Biochemist: Which surface does the binder cover? The target is a bacterial SRPBCC domain-containing protein: MTDNALPVVSLNRMEVQAEYTIAAPPDRVWRALTEETQAWWGAPYKCCDDTVEISLELRGGGAMLEKGADGTHVVWGIISGFTPGSYLELEGSCGMAWPSFGNWSYMLSDNGNGGTILKFRHSALGLFKPEQQQNYGRGWDDLLGERLRNWCENGTRLGLGHEPEWARQQA

The starting minibinder is: HDFMERLEKIKDMLWDAAEGVMELYIEVEEEKRRASDDDEEKEELKELIRELRELARNLMRAIRSIYRIEFRLP

Predicted structure:
């Protein structure tokens, strides 16, 4: 018997590639992505029990940070590059359990009708079951395709702080 | 043209390499955990872990570059 008491999960790749159409101009979407993160980013996509801040410092080497009420800091990623208004890339765990390696990118373009095409990708290696790959894709569809879009289009807040009770059901 | 097919093959090779590096990283981390604190081997394992982390990150960056190229192709 060469098996051991290793974790139930195994090393797997995770790849998400998606595109979202948002009925708001690219500069509105850019501001939401970079200055208003916690308006649309929230439970269950968090690491702290009592998260009080989710923010992004937009500069080379700046962090996407989550802060808990107990003073815990979680670095989700470090900005590895950006072009203001159109492109943002980060490297880090993106909330995945350690050990993990990955990076994700946002690319915005005008859709020709006053709206935005958001192209998104996330590539990672982590310890999870193969079927959990779909969970990451659904998570990004929720965060970007639903929560970010609604914040930009309607001002509906589905993120941190003022989350309505129904948002806990991840509608 | 077959540029996209060749890029996809290169991406697959990069993914395979990245997985191999991470497997080795996990094994070296396990070995470090078993080593005693005053063992000179533990310091050598710490250095190897640092190098393997860097290699894994670089391979993931290479995969990102493939996606960037693909986004620019018509």
């Amino acid at each position: 018997m060469t098996d051991n008491a290793l974790p139930v999960v195994s090393l797997n790749r995770m790849e998400v590639q998606a595109e979202y159409t948002i009925a708001a101009p690219p500069d509105r979407v850019w501001r939401a992505l970079t200055e208003e993160t916690q308006a649309w980013w929230g439970a269950p996509y968090k690491c702290c029990d009592d998260t009080v801040e989710i923010s992004l410092e937009l500069r080379g080497g700046g962090a996407m940070l989550e802060k808990g009420a107990d003073g815990t800091h979680v670095v989700w990623g470090i900005i590895s590059g950006f072009t203001p208004g159109s492109y943002l890339e980060l490297e880090g765990s993106c909330g995945m359990a350690w050990p993990s390696f990955g990076n994700w990118s946002y690319m915005l373009s005008d859709n020709g009708n006053g709206g935005t095409i958001l192209k998104f990708r996330h590539s990672a290696l982590g310890l999870f079951k193969p079927e959990q790959q779909q969970n990451y894709g659904r998570g990004w569809d929720d965060l970007l395709g639903e929560r970010l879009r609604n914040w930009c289009e309607n001002g509906t807040r589905l993120g941190l702080g003022h989350e309505p009770e129904w948002a806990r059901q991840q509608a | 043209h077959d540029f996209m097919e060749r890029l996809e093959k290169i991406k697959d090779m990069l993914w395979d390499a990245a997985e191999g590096v991470m497997e080795l990283y996990i094994e070296v981390e396990e070995e470090k955990r078993r080593a005693s604190d005053d063992d000179e081997e533990k310091e050598e394992l710490k250095e190897l872990i640092r190098e393997l982390r860097e290699l894994a990150r670089n391979l993931m960056r290479a995969i990102r570059s493939i996606y960037r190229i693909e986004f620019r192709l018509p």

Structural biologist: Its two helices lie across the target's beta strands and adjoining loops. All structures and changes in binding here are predictions, not measurements.

Biochemist: What do K11R and R61H do to the binder?

Structural biologist: Predicted binding is reduced. K11 only grazed the target's E15, while R61 formed a salt bridge with its E91, which the shorter, mostly neutral histidine is unlikely to preserve. The candidate can't be placed reliably, so its contacts are unknown.

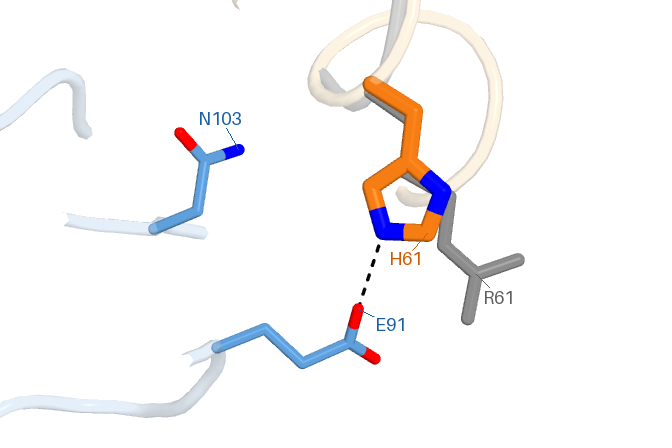
R61H near the target's E91 and N103, with the old side chain gray, the new one orange and target residues blue. Only one of the repeated predictions is pictured each time, with dashes for its possible hydrogen bonds; the text counts only contacts that most of the models share.

Biochemist: And E19L with F71W?

Structural biologist: A large predicted gain makes this the running best. On helix 2, F71 touched the target's Q17, M107 and R121; the larger tryptophan leaves Q17 but adds Y87, S105, K119 and F120. On helix 1, L19 trades a salt bridge with the target's R13 for packing, and the binder's D16 loses its bridge too. The broader tryptophan contact may explain the gain, though neither mutation is isolated.

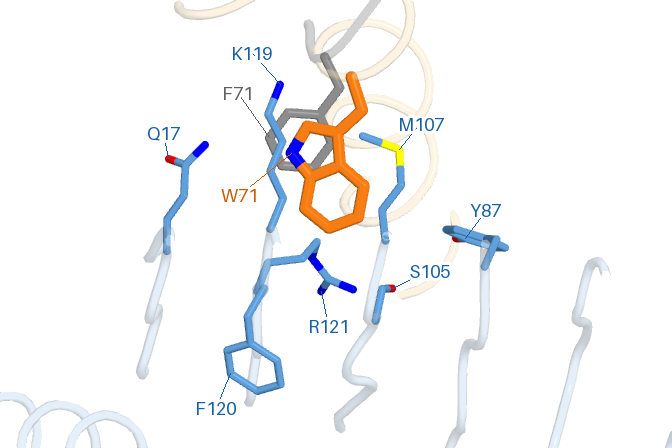
F71W among the target's Y87, S105, M107, K119, F120 and R121.

Biochemist: Building on that, what about I63L and Y67Q?

Structural biologist: The modelled interaction gets much weaker. Y67 lay against the target's Q17 and R121 and hydrogen-bonded to E15. Glutamine bonds to Q17 instead, giving up E15 and the ring's flat surface. Position 63 also loses its faint contact with the target.

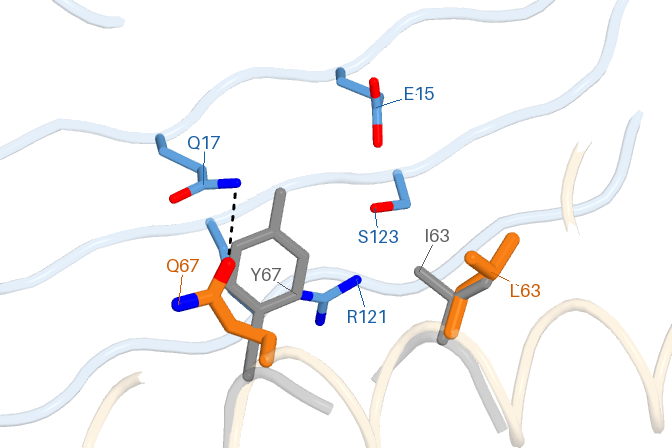
Y67Q and I63L with the target's E15, Q17, R121 and S123.

Biochemist: I63M together with R68G?

Structural biologist: Predicted affinity falls sharply, and no dependable binding arrangement emerges. I63 was marginal, but R68 hydrogen-bonded to the target's Y87 and paired with E89. Glycine can do neither, and it may also loosen the helix.

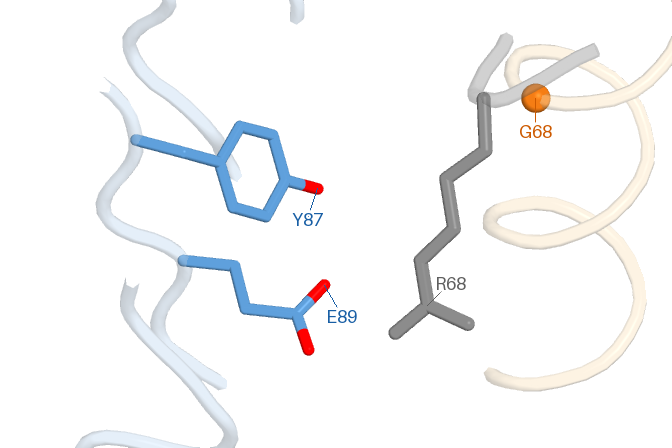
R68G beside the target's Y87 and E89.

Biochemist: What if K11R comes with R34W?

Structural biologist: Predicted binding is essentially unchanged, and neither is kept. R11 brushes the target's E15 as lysine did, and position 34 makes no lasting contact either way. That points toward R61H as the cause of the earlier loss.

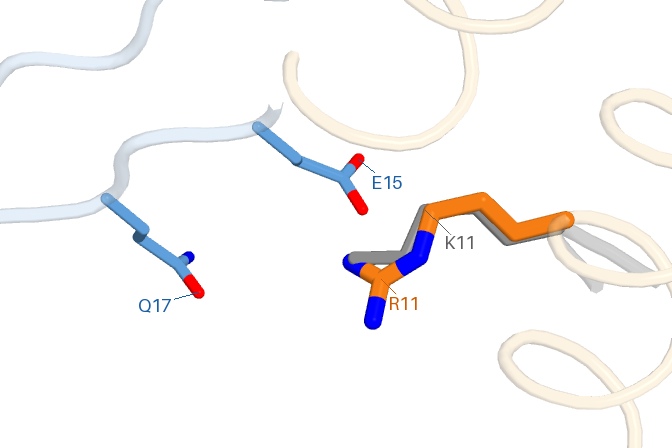
K11R near the target's E15 and Q17.

Biochemist: How about R34S and Y67L?

Structural biologist: That candidate ranks worse. Position 34 stays off the interface, while L67 retains the target's R121 but loses E15 and Q17. Tyrosine's reach and hydroxyl both seem useful here.

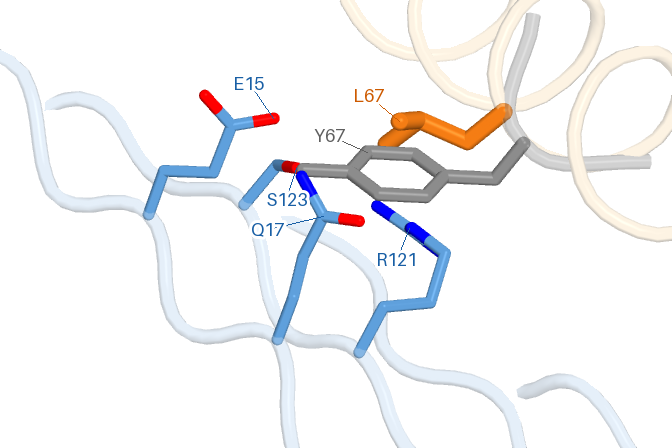
Y67L with the target's E15, Q17 and R121.

Biochemist: And L19I with A56S?

Structural biologist: Predicted affinity falls. L19 rested on the target's N12, R13 and L125, whereas isoleucine, branched nearer the backbone, only skims L11 and L125. The binder's A18 loses L125 too. S56 still meets the target's F101, though a hydroxyl may suit that greasy ring less well.

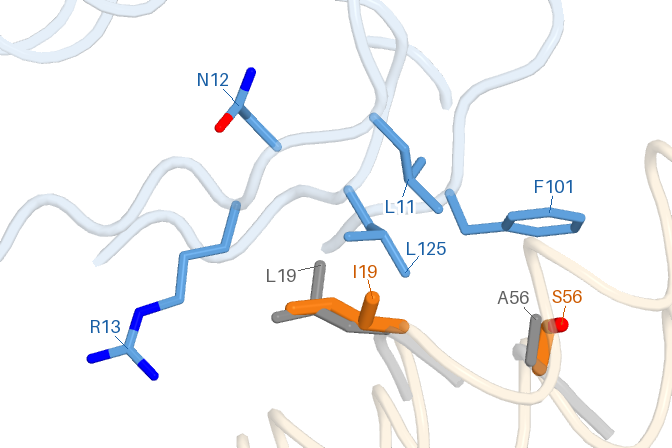
L19I and A56S with the target's L11, N12, R13, F101 and L125.

Biochemist: What happens with L19Y and R34W?

Structural biologist: There is a predicted loss. Y19 swaps leucine's partners for the target's L11, and the binder's A18 and M60 both lose L125. W34 again stays clear of the target, so the likelier cause is a bulky ring disturbing the packing around L125.

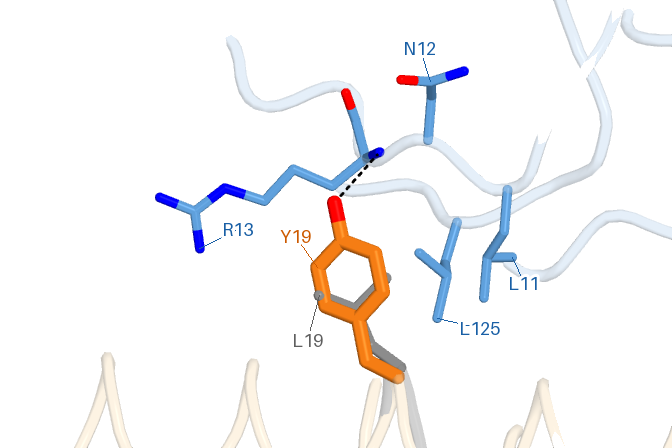
L19Y near the target's L11, N12, R13 and L125.

Biochemist: R64K and Y67R?

Structural biologist: The candidate ranks far worse, and its position on the target is uncertain. R64 bridged to the target's E89 and E91, hydrogen-bonded to S80 and lay against N103 and R121. Lysine keeps the charge but lacks arginine's broad, branched tip. R67 could also be repelled by the target's R121.

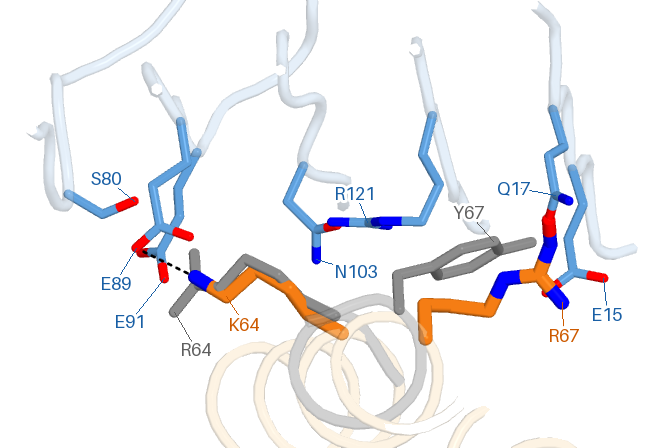
R64K and Y67R with the target's E15, S80, E89, E91 and R121.

Biochemist: What about aromatics, R64Y and R68W?

Structural biologist: The modelled interaction gets weaker. Y64 hydrogen-bonds to the backbone of the target's G102, and W68 settles against Y87 and M107, but both arginines' salt bridges disappear. The binder's W15 also loses the target's E15 and S123. New contacts elsewhere apparently don't compensate for leaving the acidic patch unpaired.

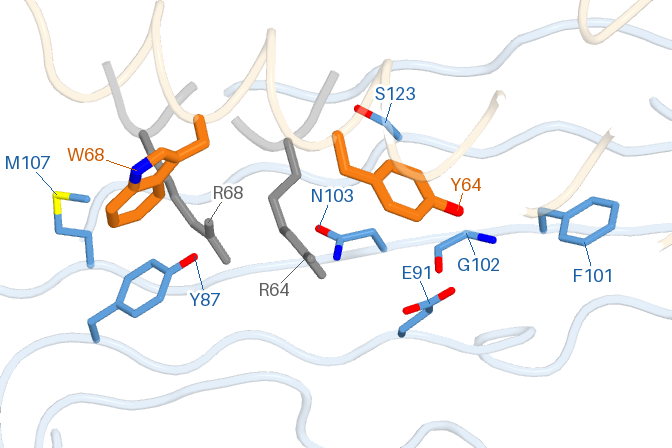
R64Y and R68W with the target's Y87, E91, G102, N103 and M107.

Biochemist: And D12P with Y67P?

Structural biologist: Predicted binding is greatly reduced, with no trustworthy model of the complex. D12 hardly met the target's R13, but Y67's ring and its bond to E15 are removed. Proline lacks the backbone NH needed for helical hydrogen bonding, so both helices may be distorted.

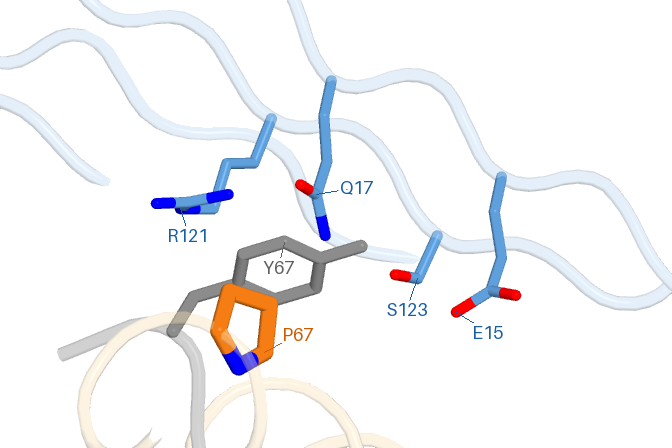
Y67P near the target's E15, Q17 and R121.

Biochemist: M60Q and R61I?

Structural biologist: A large predicted loss, again without a reliable placement. M60 nestled among the target's F101, S123, A124 and L125, a largely nonpolar spot that probably suits glutamine poorly. Isoleucine cannot replace R61's salt bridge to E91. Either could be responsible.

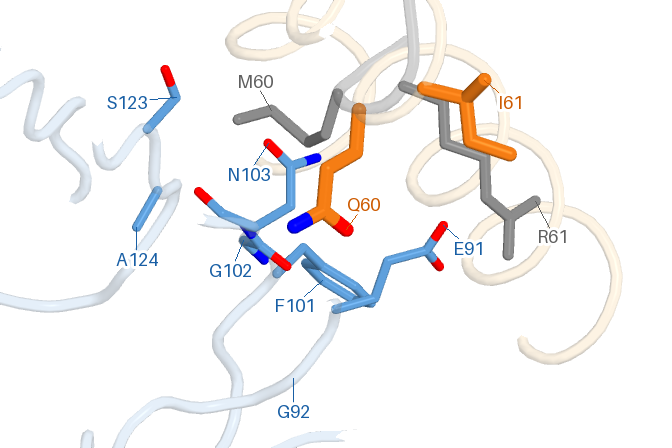
M60Q and R61I, laid onto the earlier design's pose, with the target's E91, F101, S123 and A124.

Biochemist: What do M22L and R53A bring?

Structural biologist: Predicted affinity rises, and both enter the running best. L22 keeps the target's L11, L125 and G126 but leaves P99 and F101. A53 keeps F101 and leaves W98, which the binder's Y25 now contacts, while its D12 gains a salt bridge to the target's R13. Smaller side chains may let the helices settle better, but the contacts don't clearly explain the gain.

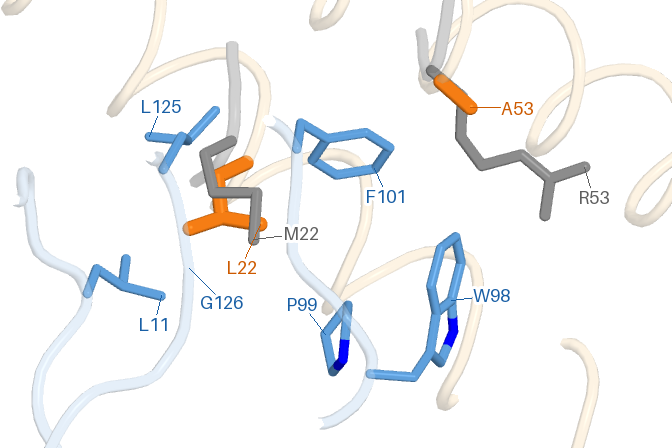
M22L and R53A with the target's L11, W98, P99, F101, L125 and G126.

Biochemist: From there, L19Q and R64D?

Structural biologist: Predicted affinity drops steeply. D64 pairs with the target's R121, but puts a negative charge beside E89 and forfeits arginine's bonds to S80, E89 and E91. The binder's M60 loses its backbone hydrogen bond to N103, and Q19 keeps the target's N12 but not L125. Charge reversal is a plausible cause, though not isolated.

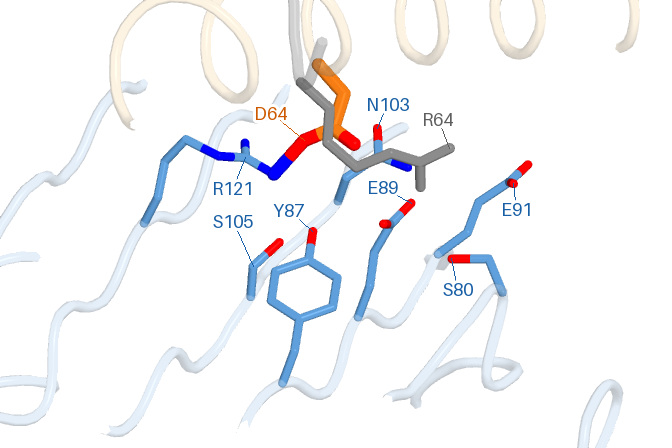
R64D among the target's S80, E89, E91, N103 and R121.

Biochemist: And L19E with Y25L?

Structural biologist: Predicted binding is improved, giving a new running best. Restoring E19 gives up the target's L125 but recovers the salt bridge to R13, and D16 regains its own. L25 keeps the target's W98 and F101, while P99 passes to the binder's L22, and its E29 hydrogen-bonds to W98. Charge pairing and rearranged loop packing could both contribute.

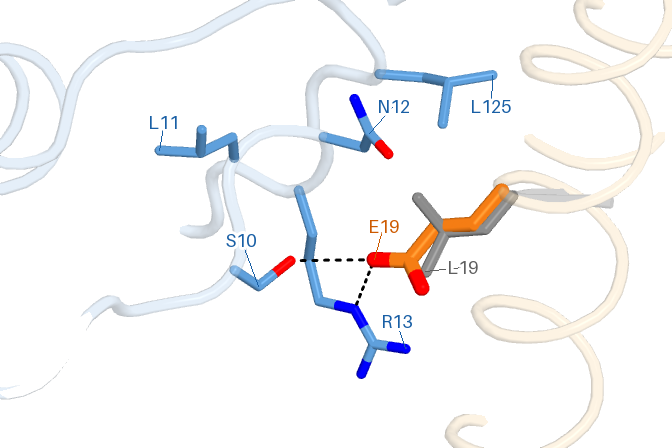
L19E near the target's N12, R13 and L125.

Biochemist: How does that design take A56I and R68H?

Structural biologist: It ranks worse. H68 hydrogen-bonds to the target's Y87 and S105 but gives up the salt bridge to E89. I56 adds L125 to its F101 contact, yet the binder's A18, L25 and E29 lose packing on L125, F101 and W98 respectively. The larger side chain may crowd its neighbors.

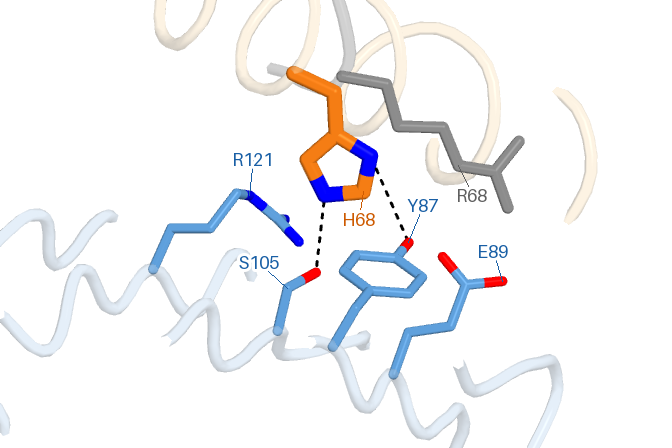
R68H with the target's Y87, E89 and S105.

Biochemist: R61Y and W71L?

Structural biologist: The modelled interaction gets far weaker. Of tryptophan's broad patch on the target, leucine reaches only M107. Y61 hydrogen-bonds to the target's E91 in place of a salt bridge, and R64 loses its bridge to E91 as well. Both packing and charge pairing appear to suffer.

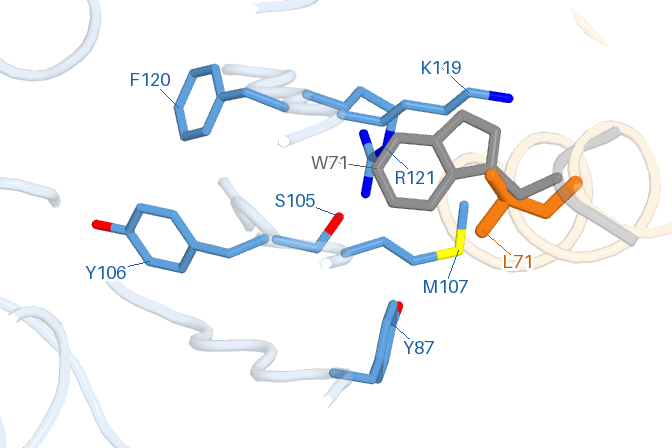
W71L among the target's Y87, S105, M107, K119 and R121.

Biochemist: And E29M with R57K?

Structural biologist: Predicted affinity stays about level, so neither is carried forward. M29 exchanges a hydrogen bond to the target's W98 for extra packing on P99, and K57 touches F101 as arginine did. Meanwhile W98 gains the binder's I49 and loses its L25, plausibly an even trade.

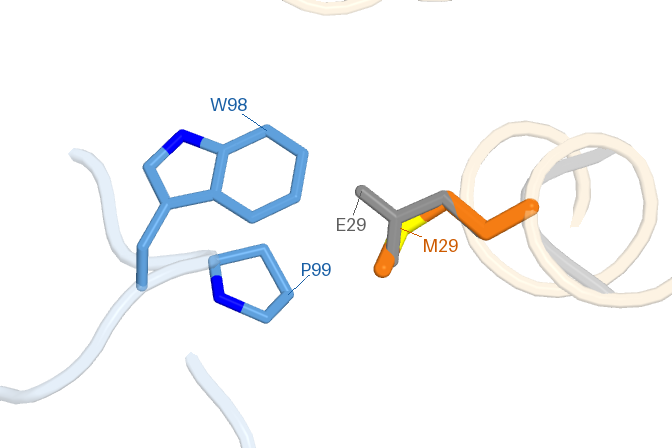
E29M beside the target's W98 and P99.

Biochemist: Which design is best overall?

Structural biologist: The one carrying M22L, Y25L, R53A and F71W, with E19 restored. It ranks far better than the start, and its interface is predicted with confidence: HDFMERLEKIKDMLWDAAEGVLELLIEVEEEKRRASDDDEEKEELKELIRELAELARNLMRAIRSIYRIEWRLP

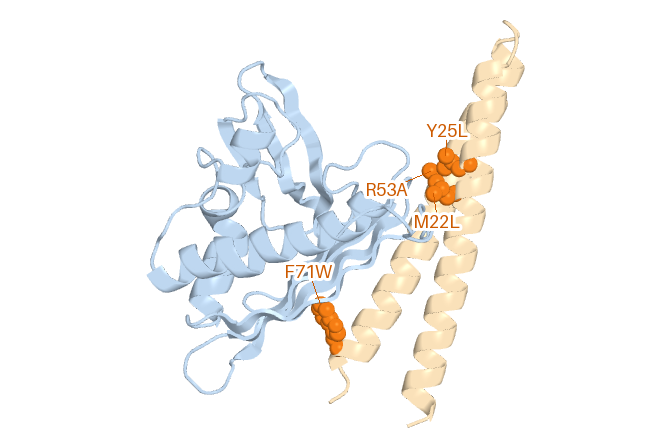
The final complex, with the target pale blue, the binder pale orange and side chains that differ from the start as orange spheres.

Biochemist: So what does this target want from a binder?

Structural biologist: Mutations came in pairs, so individual preferences are inferred. On helix 2, the predictions favor arginines at 61, 64 and 68 facing the target's acidic E89 and E91, tyrosine at 67 reaching E15, and tryptophan at 71 spanning the patch around M107 and R121. Nonpolar M60 and small residues at 53 and 56 suit the target's F101.

On helix 1, they favor leucines at 22 and 25 against the target's hydrophobic loop region, with D16 and E19 pairing with R13, although leucine also serves at 19. The binder's W15, never varied, lies across the strands from R13 to L125. Positions 11, 29, 34 and 57 look more tolerant.

The predictions argue against replacing the three arginines, especially with an acid at 64, shrinking the aromatics at 67 and 71, placing isoleucine or tyrosine at 19, and putting proline or glycine into the helices.